A compact β-sandwich poses an awkward chemical problem: its surface mixes charged, polar and nonpolar groups, and a binder must cover the nonpolar ones while replacing the hydrogen bonds that the others make with water. The target here is one such fold, an Ig-like C2-type domain of human cardiac myosin-binding protein C, and the binder is a nanobody. All structures and effects on binding come from computational prediction, not measurement.

Target sequence: STAFQKKLEPAYQVSKGHKIRLTVELADHDAEVKWLKNGQEIQMSGSKYIFESIGAKRTLTISQCSLADDAAYQCVVGGEKCSTELFVKEP

Starting nanobody: QLQLVESGGGLVQAGGSMRLSCAASGSIRQYWVGWHRQAPGKQRELVAAISAETTIYDDSVKGRFTISRDNTKNTVYLQMNSLKVEDTAVYYCARRQRRMYGTVNYWGQGTQVTVSS

This is the structural model for those sequences.
Amino acid sequence: STAFQKKLEPAYQVSKGHKIRLTVELADHDAEVKWLKNGQEIQMSGSKYIFESIGAKRTLTISQCSLADDAAYQCVVGGEKCSTELFVKEP
Amino acid sequence: QLQLVESGGGLVQAGGSMRLSCAASGSIRQYWVGWHRQAPGKQRELVAAISAETTIYDDSVKGRFTISRDNTKNTVYLQMNSLKVEDTAVYYCARRQRRMYGTVNYWGQGTQVTVSS
Repeated sequence: STAFQKKLEPAYQVSKGHKIRLTVELADHDAEVKWLKNGQEIQMSGSKYIFESIGAKRTLTISQCSLADDAAYQCVVGGEKCSTELFVKEP
Repeated sequence: QLQLVESGGGLVQAGGSMRLSCAASGSIRQYWVGWHRQAPGKQRELVAAISAETTIYDDSVKGRFTISRDNTKNTVYLQMNSLKVEDTAVYYCARRQRRMYGTVNYWGQGTQVTVSS
């Protein structure tokens, strides 16, 4: 069965210095998610990474994007995951 | 090491078409490969990218540009139709390679596309 009502977009693009929001919708409002960057779990870090849960929506906000943020991101729910590629616009 | 050589650029009238090619000296299989462009005074921006499973396009080119690839020739193509003056830029081919905590792009030298009115 599918844990995601709506998966991440296949890719996102953001300008350096700006923030980007990665959002999924879950089938189960109470499910917990993990967010990964290149397969490694992202730790909540003050203002850099913000995790939000509103209803069935789960959002990762990545602030002040730089080339270091240009990577693959995944959202994991139980045994399922979906993935995206974040492209950071270069100057 | 890895070399990317763009070709196919030049001068074209608005409304015209052009096909860019990016020949890679090594495998493009299993990588995102894409086209970026940089117009005078602007940031280099992603135009289109292709992986084994999907393609993506900047909104400004959707419906007009098509990215494709030939893995046996290690070549990626950008078919550009209905060209506009705003598409004038240097077009760069890039292969993305993930590292532990980021991504490195291998860039070609670029090919100029000039769209005249």

Residues are numbered sequentially along each chain, not by an antibody convention. Each candidate edits the running best, initially the starting nanobody.

## Candidate 1: Thr103Ile

What follows when Thr103Ile removes a hydroxyl from the binder's CDR3?

Prediction: The edit is computed to be unfavorable. Neither this candidate nor the start can be placed reliably on the target, so contacts cannot explain the difference.

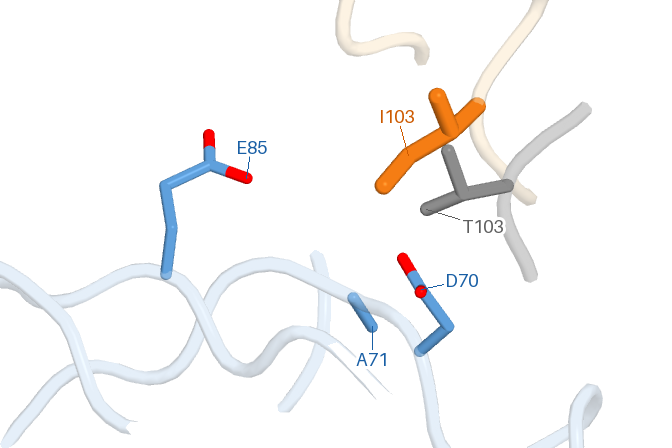
Thr103Ile, with the old side chain in gray, the new one in orange, and target Asp70, Ala71 and Glu85 in blue. The close-ups each come from a single predicted structure, whose polar contacts are dashed; some don't hold up in repeat predictions, and the text doesn't count them.

## Candidate 2: Thr103Lys

How does a long, positive side chain fare at the same position, with Thr103Lys?

Prediction: Thr103Lys brings a slight predicted loss. The binding geometry remains uncertain, and threonine stays.

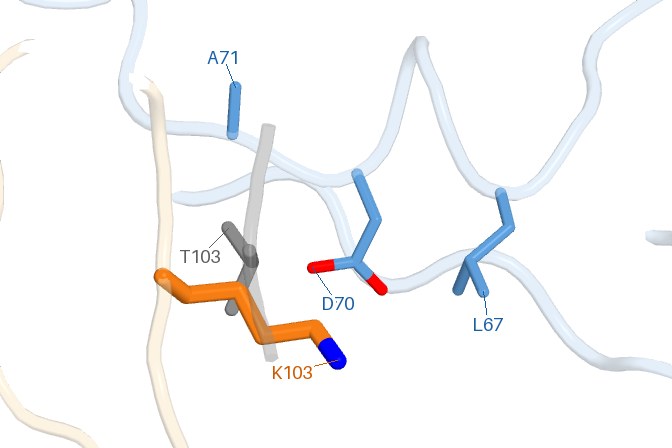
Thr103Lys with target Leu67, Asp70 and Ala71.

## Candidate 3: Trp32Tyr, Thr54Met and Arg99Ser

What is the joint effect of Trp32Tyr in CDR1, Thr54Met in CDR2 and Arg99Ser in CDR3?

Prediction: The set is computed to be unfavorable. With three simultaneous edits and no dependable model of the complex, none can be singled out.

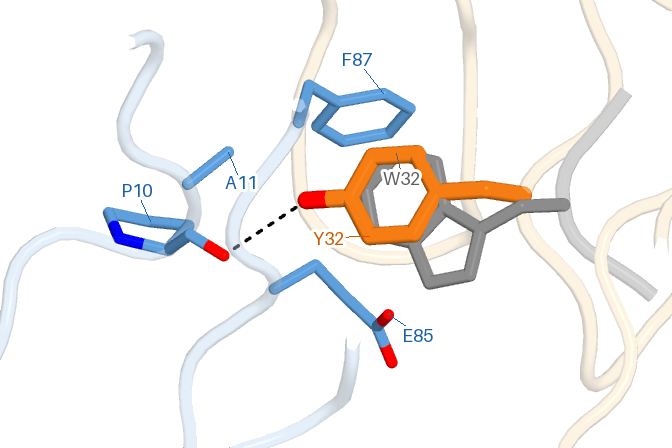
Trp32Tyr with target Pro10, Ala11, Glu85 and Phe87.

## Candidate 4: Arg98Tyr

What happens when Arg98Tyr trades a CDR3 charge for an aromatic ring?

Prediction: The trade gives a predicted loss. Where the ring would meet the target is unresolved.

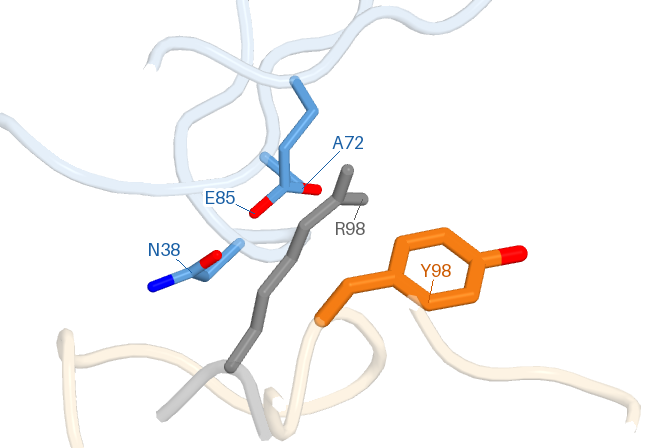
Arg98Tyr with target Asn38, Ala72 and Glu85, the old binder overlaid on the new pose.

## Candidate 5: Arg96Gln

How does Arg96Gln, which puts a neutral amide in CDR3, compare?

Prediction: It is computed to be unfavorable, again without trustworthy contacts to interpret. The start remains the running best.

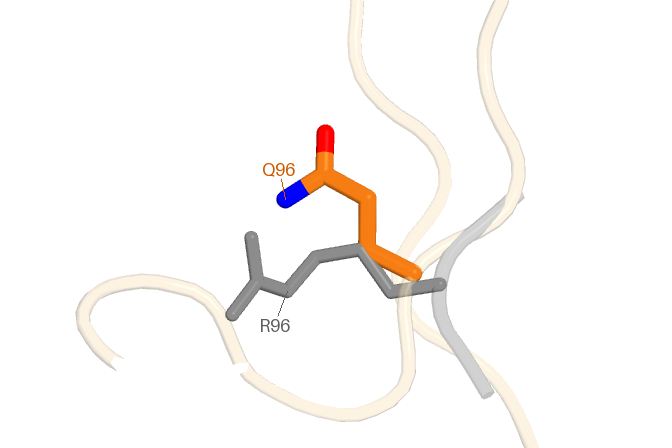
Arg96Gln, with the old binder overlaid on the new pose.

## Candidate 6: Trp32Phe, Ala52Glu and Arg98Leu

What comes of combining Trp32Phe in CDR1, Ala52Glu in CDR2 and Arg98Leu in CDR3?

Prediction: A large predicted gain makes this the running best, and all three edits carry forward. The binder now adopts a defined position, with its Phe32 against target Glu85 and Phe87 and its Leu98 against target Ala72 and Glu85. Binder Glu52 finds no consistent partner. The two nonpolar side chains plausibly fit these target strands better than their bulkier predecessors, but the individual contributions are not separated.

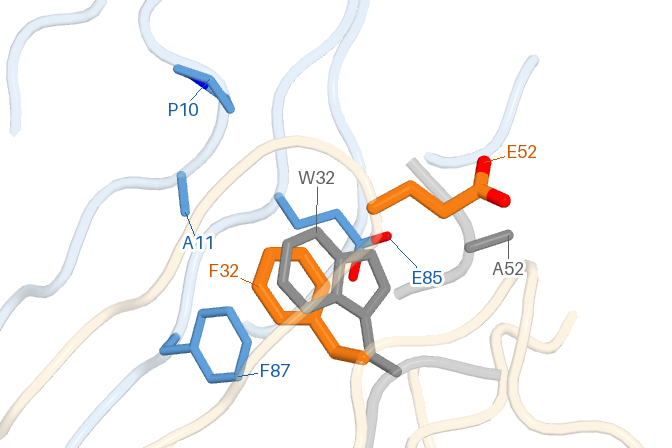
Trp32Phe and Ala52Glu with target Pro10, Ala11, Glu85 and Phe87.

## Candidate 7: Met100Gly

What does removing a CDR3 side chain through Met100Gly do?

Prediction: The edit is computed to be favorable and is kept. Methionine only grazes target Asn38 and Gln40, whereas glycine makes a backbone hydrogen bond to Asn38, and binder Arg99 loses its own. Binder Tyr101 gains a backbone hydrogen bond to target Lys37, along with packing and a hydrogen bond to target Gln40. Glycine's flexibility may let the loop settle closer.

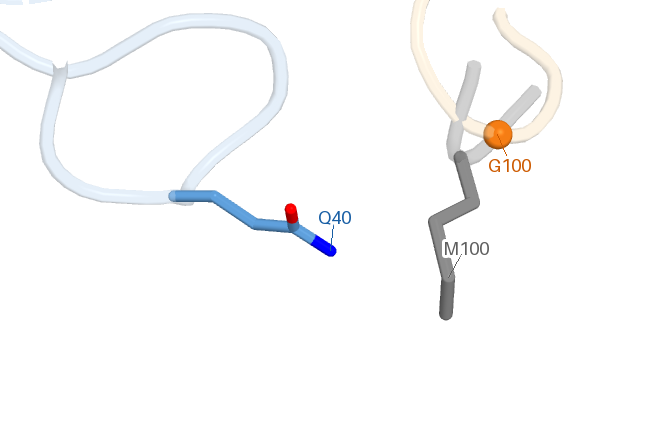
Met100Gly with target Gln40.

## Candidate 8: Leu98Phe

How does the interface respond to the larger side chain of Leu98Phe?

Prediction: The edit is computed to be roughly neutral, so leucine stays. In the running best, leucine rests on target Ala72, while phenylalanine also reaches target Asn38, Ala71 and Glu85. However, binder Tyr101 and Gly102 lose backbone hydrogen bonds to target Lys37 and Asn38, and binder Thr103 exchanges one hydrogen bond to the backbone of target Asp70 for another. Extra packing and lost bonds may cancel.

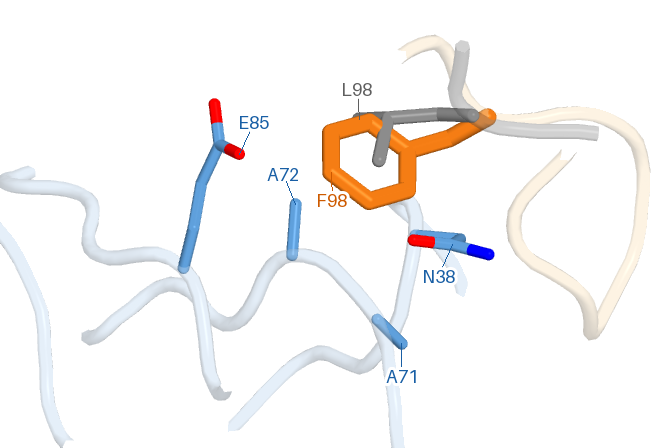
Leu98Phe with target Asn38, Ala71, Ala72 and Glu85.

## Candidate 9: Leu98His

What if Leu98His puts a polar ring there?

Prediction: The result is a predicted loss, and leucine is retained. Histidine extends the packing from target Ala72 to Ala71 and Glu85, and hydrogen-bonds to the latter. Yet binder Asp58 loses its salt bridge to target Lys89, binder Tyr101 loses its backbone bond to target Lys37, and binder Glu45 approaches the like charge of target Glu90. These costs elsewhere may outweigh the new local bond.

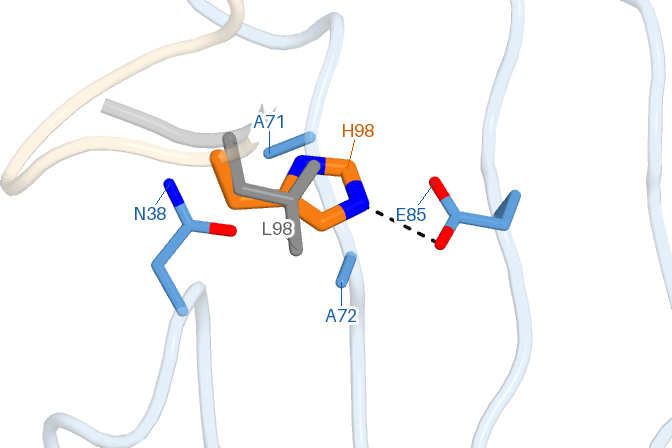
Leu98His with target Asn38, Ala71, Ala72 and Glu85.

## Candidate 10: Tyr101Thr

What is the effect of shrinking a CDR3 aromatic with Tyr101Thr?

Prediction: Tyr101Thr yields a predicted gain and joins the running best. Threonine keeps the backbone hydrogen bond to target Lys37 but gives up tyrosine's packing and hydrogen bond with target Gln40. Binder Thr103 also stops packing against target Asp70. These changes do not explain the gain, though they suggest that the Gln40 contacts are dispensable.

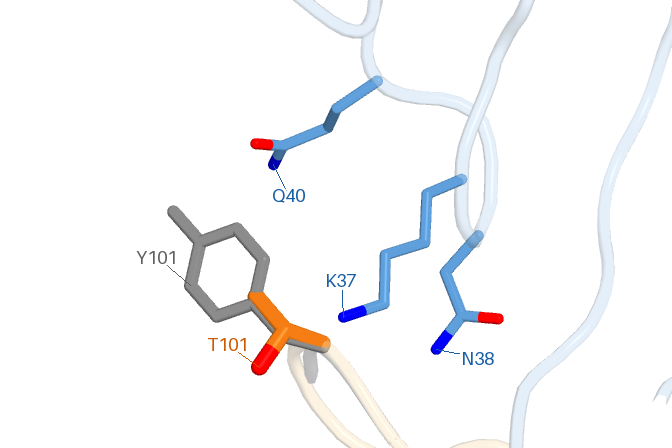
Tyr101Thr with target Lys37, Asn38 and Gln40.

## Candidate 11: Ala49Gln, Arg96Ile and Leu98Val

How do Ala49Gln in CDR2 and Arg96Ile and Leu98Val in CDR3 fare together?

Prediction: They are computed to be strongly unfavorable and are dropped. In the running best, binder Arg96 forms salt bridges with target Asp70 and Glu85, hydrogen-bonds to the backbone of target Leu86 and lies against target Phe87. Binder Leu98 contacts target Asn38 and Ala72, and binder Ala49 just brushes Phe87. After the edits, no reliable placement remains. Isoleucine cannot reproduce arginine's polar interactions, a likely cause, although the other two edits may contribute.

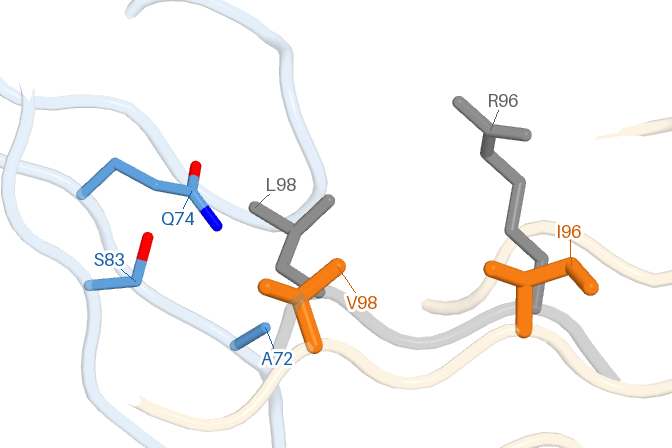
Leu98Val and Arg96Ile with target Ala72, Gln74 and Ser83, the old binder overlaid on the new pose.

## Candidate 12: Phe32Trp, Thr54Tyr and Asp58Leu

What results from Phe32Trp in CDR1 alongside Thr54Tyr and Asp58Leu in CDR2?

Prediction: A large predicted loss leaves the running best unchanged. Binder position 32 still meets target Glu85 and Phe87, and position 54 still meets target Pro10. Leu58, however, forfeits the salt bridge to target Lys89 and only skims target Gln13.

Binder Glu53 also loses its contact with Pro10, and binder Ile56 and Tyr57 lose theirs with Gln13. Framework residues Gln43, Glu45 and Leu46 gain polar contacts with target Glu90, Lys89 and Gln13, respectively. This suggests a shift that loosens CDR2, which cannot be assigned to one edit.

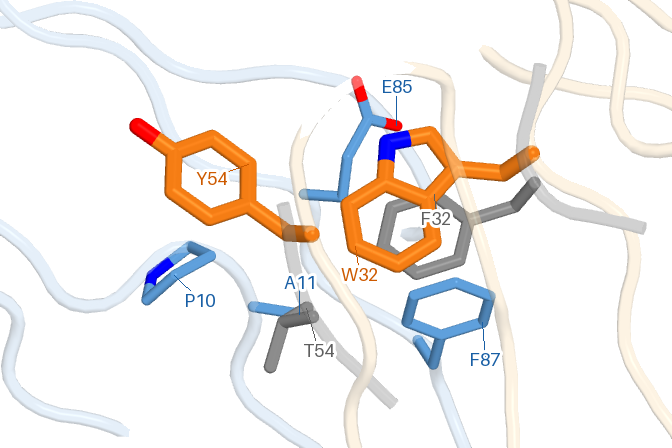
Phe32Trp and Thr54Tyr with target Pro10, Ala11, Glu85 and Phe87.

## Candidate 13: Arg99Gly

What happens when Arg99Gly adds another glycine to CDR3?

Prediction: The edit is computed to be strongly unfavorable, so arginine stays. It makes only glancing contact with target Asn38, yet without it the binder's placement becomes uncertain. Direct contacts do not account for this; consecutive glycines may leave the loop too mobile, or the charge may matter.

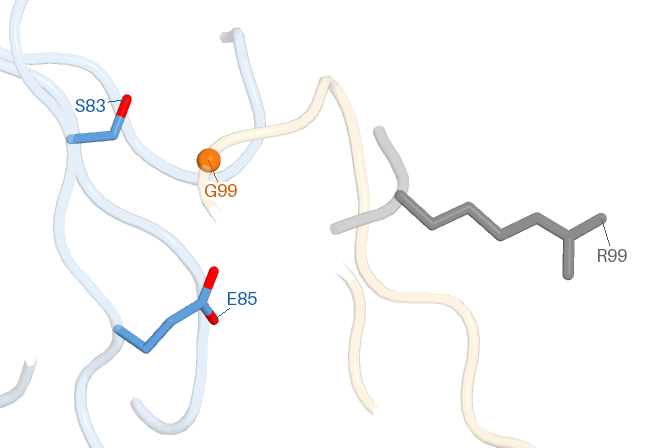
Arg99Gly with target Ser83 and Glu85, the old binder overlaid on the new pose.

## Candidate 14: Glu53Val

How does Glu53Val, replacing a CDR2 acid with a branched hydrocarbon, compare?

Prediction: It causes a large predicted loss and is not kept. Glutamate lies against target Pro10, whereas the valine variant has no well-defined docking position. A nonpolar residue might seem suited to proline, but glutamate's reach or charge may be needed here.

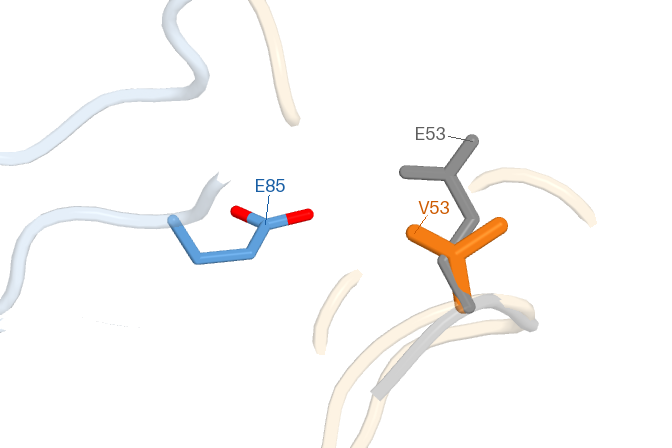
Glu53Val with target Glu85, the old binder overlaid on the new pose.

## Candidate 15: Phe32His

What does exchanging one CDR1 ring for another through Phe32His do?

Prediction: The exchange is computed to be strongly unfavorable, and phenylalanine remains. Its packing against target Glu85 and Phe87 gives way to an unresolved complex. The smaller, more polar histidine probably covers this patch less well.

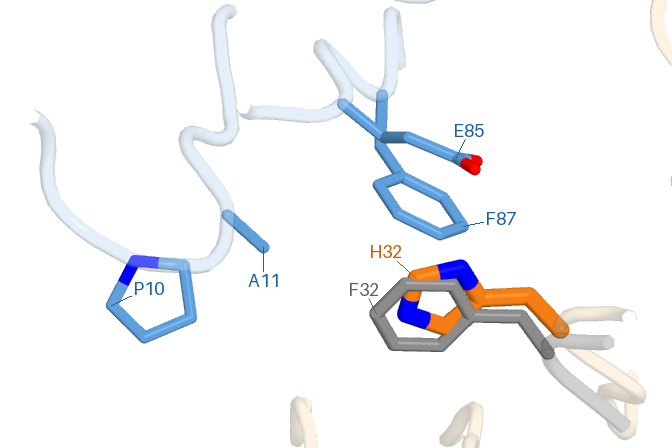
Phe32His with target Pro10, Ala11, Glu85 and Phe87.

## What this target wants

The overall best is candidate 10, which carries Trp32Phe, Ala52Glu, Arg98Leu, Met100Gly and Tyr101Thr. It shows a large predicted gain over the start and a confidently modelled interface.

Final sequence: QLQLVESGGGLVQAGGSMRLSCAASGSIRQYFVGWHRQAPGKQRELVAAISEETTIYDDSVKGRFTISRDNTKNTVYLQMNSLKVEDTAVYYCARRQLRGTGTVNYWGQGTQVTVSS

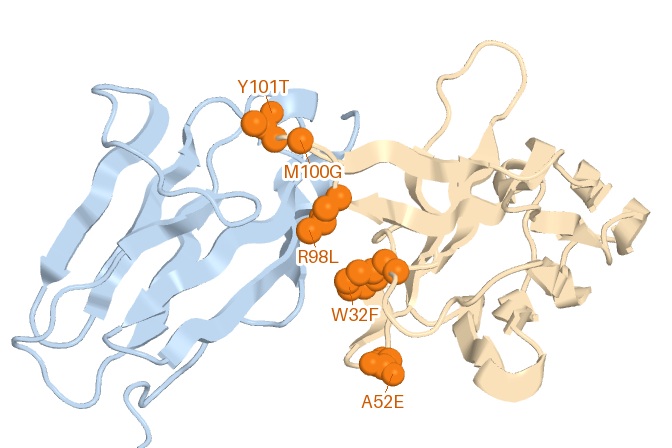
The final complex, with the target in pale blue, the binder in pale orange and side chains that differ from the start as orange spheres.

The predictions favor a binder that surrounds target Phe87, here with Phe32, Leu46, Ile56 and Arg96, and pairs the nearby charges: binder Arg96 with target Asp70 and Glu85, and binder Asp58 with target Lys89. They favor phenylalanine at binder position 32 and a nonpolar residue at 98, where leucine and phenylalanine perform similarly. In CDR2, Glu53 and Thr54 cover target Pro10, while Ile56 and the Tyr57 backbone engage target Gln13.

Small residues are favored at binder positions 100 and 101, within a stretch from Gly100 to Thr103 that hydrogen-bonds through its backbone to target Lys37, Asn38 and Asp70. The predictions argue against histidine at 32 or 98, valine at 53, glycine at 99, and the tested replacements of Arg96 and Thr103. Overall, they favor preserving the backbone bonds and salt bridges across the interface over adding contacts at a single side chain.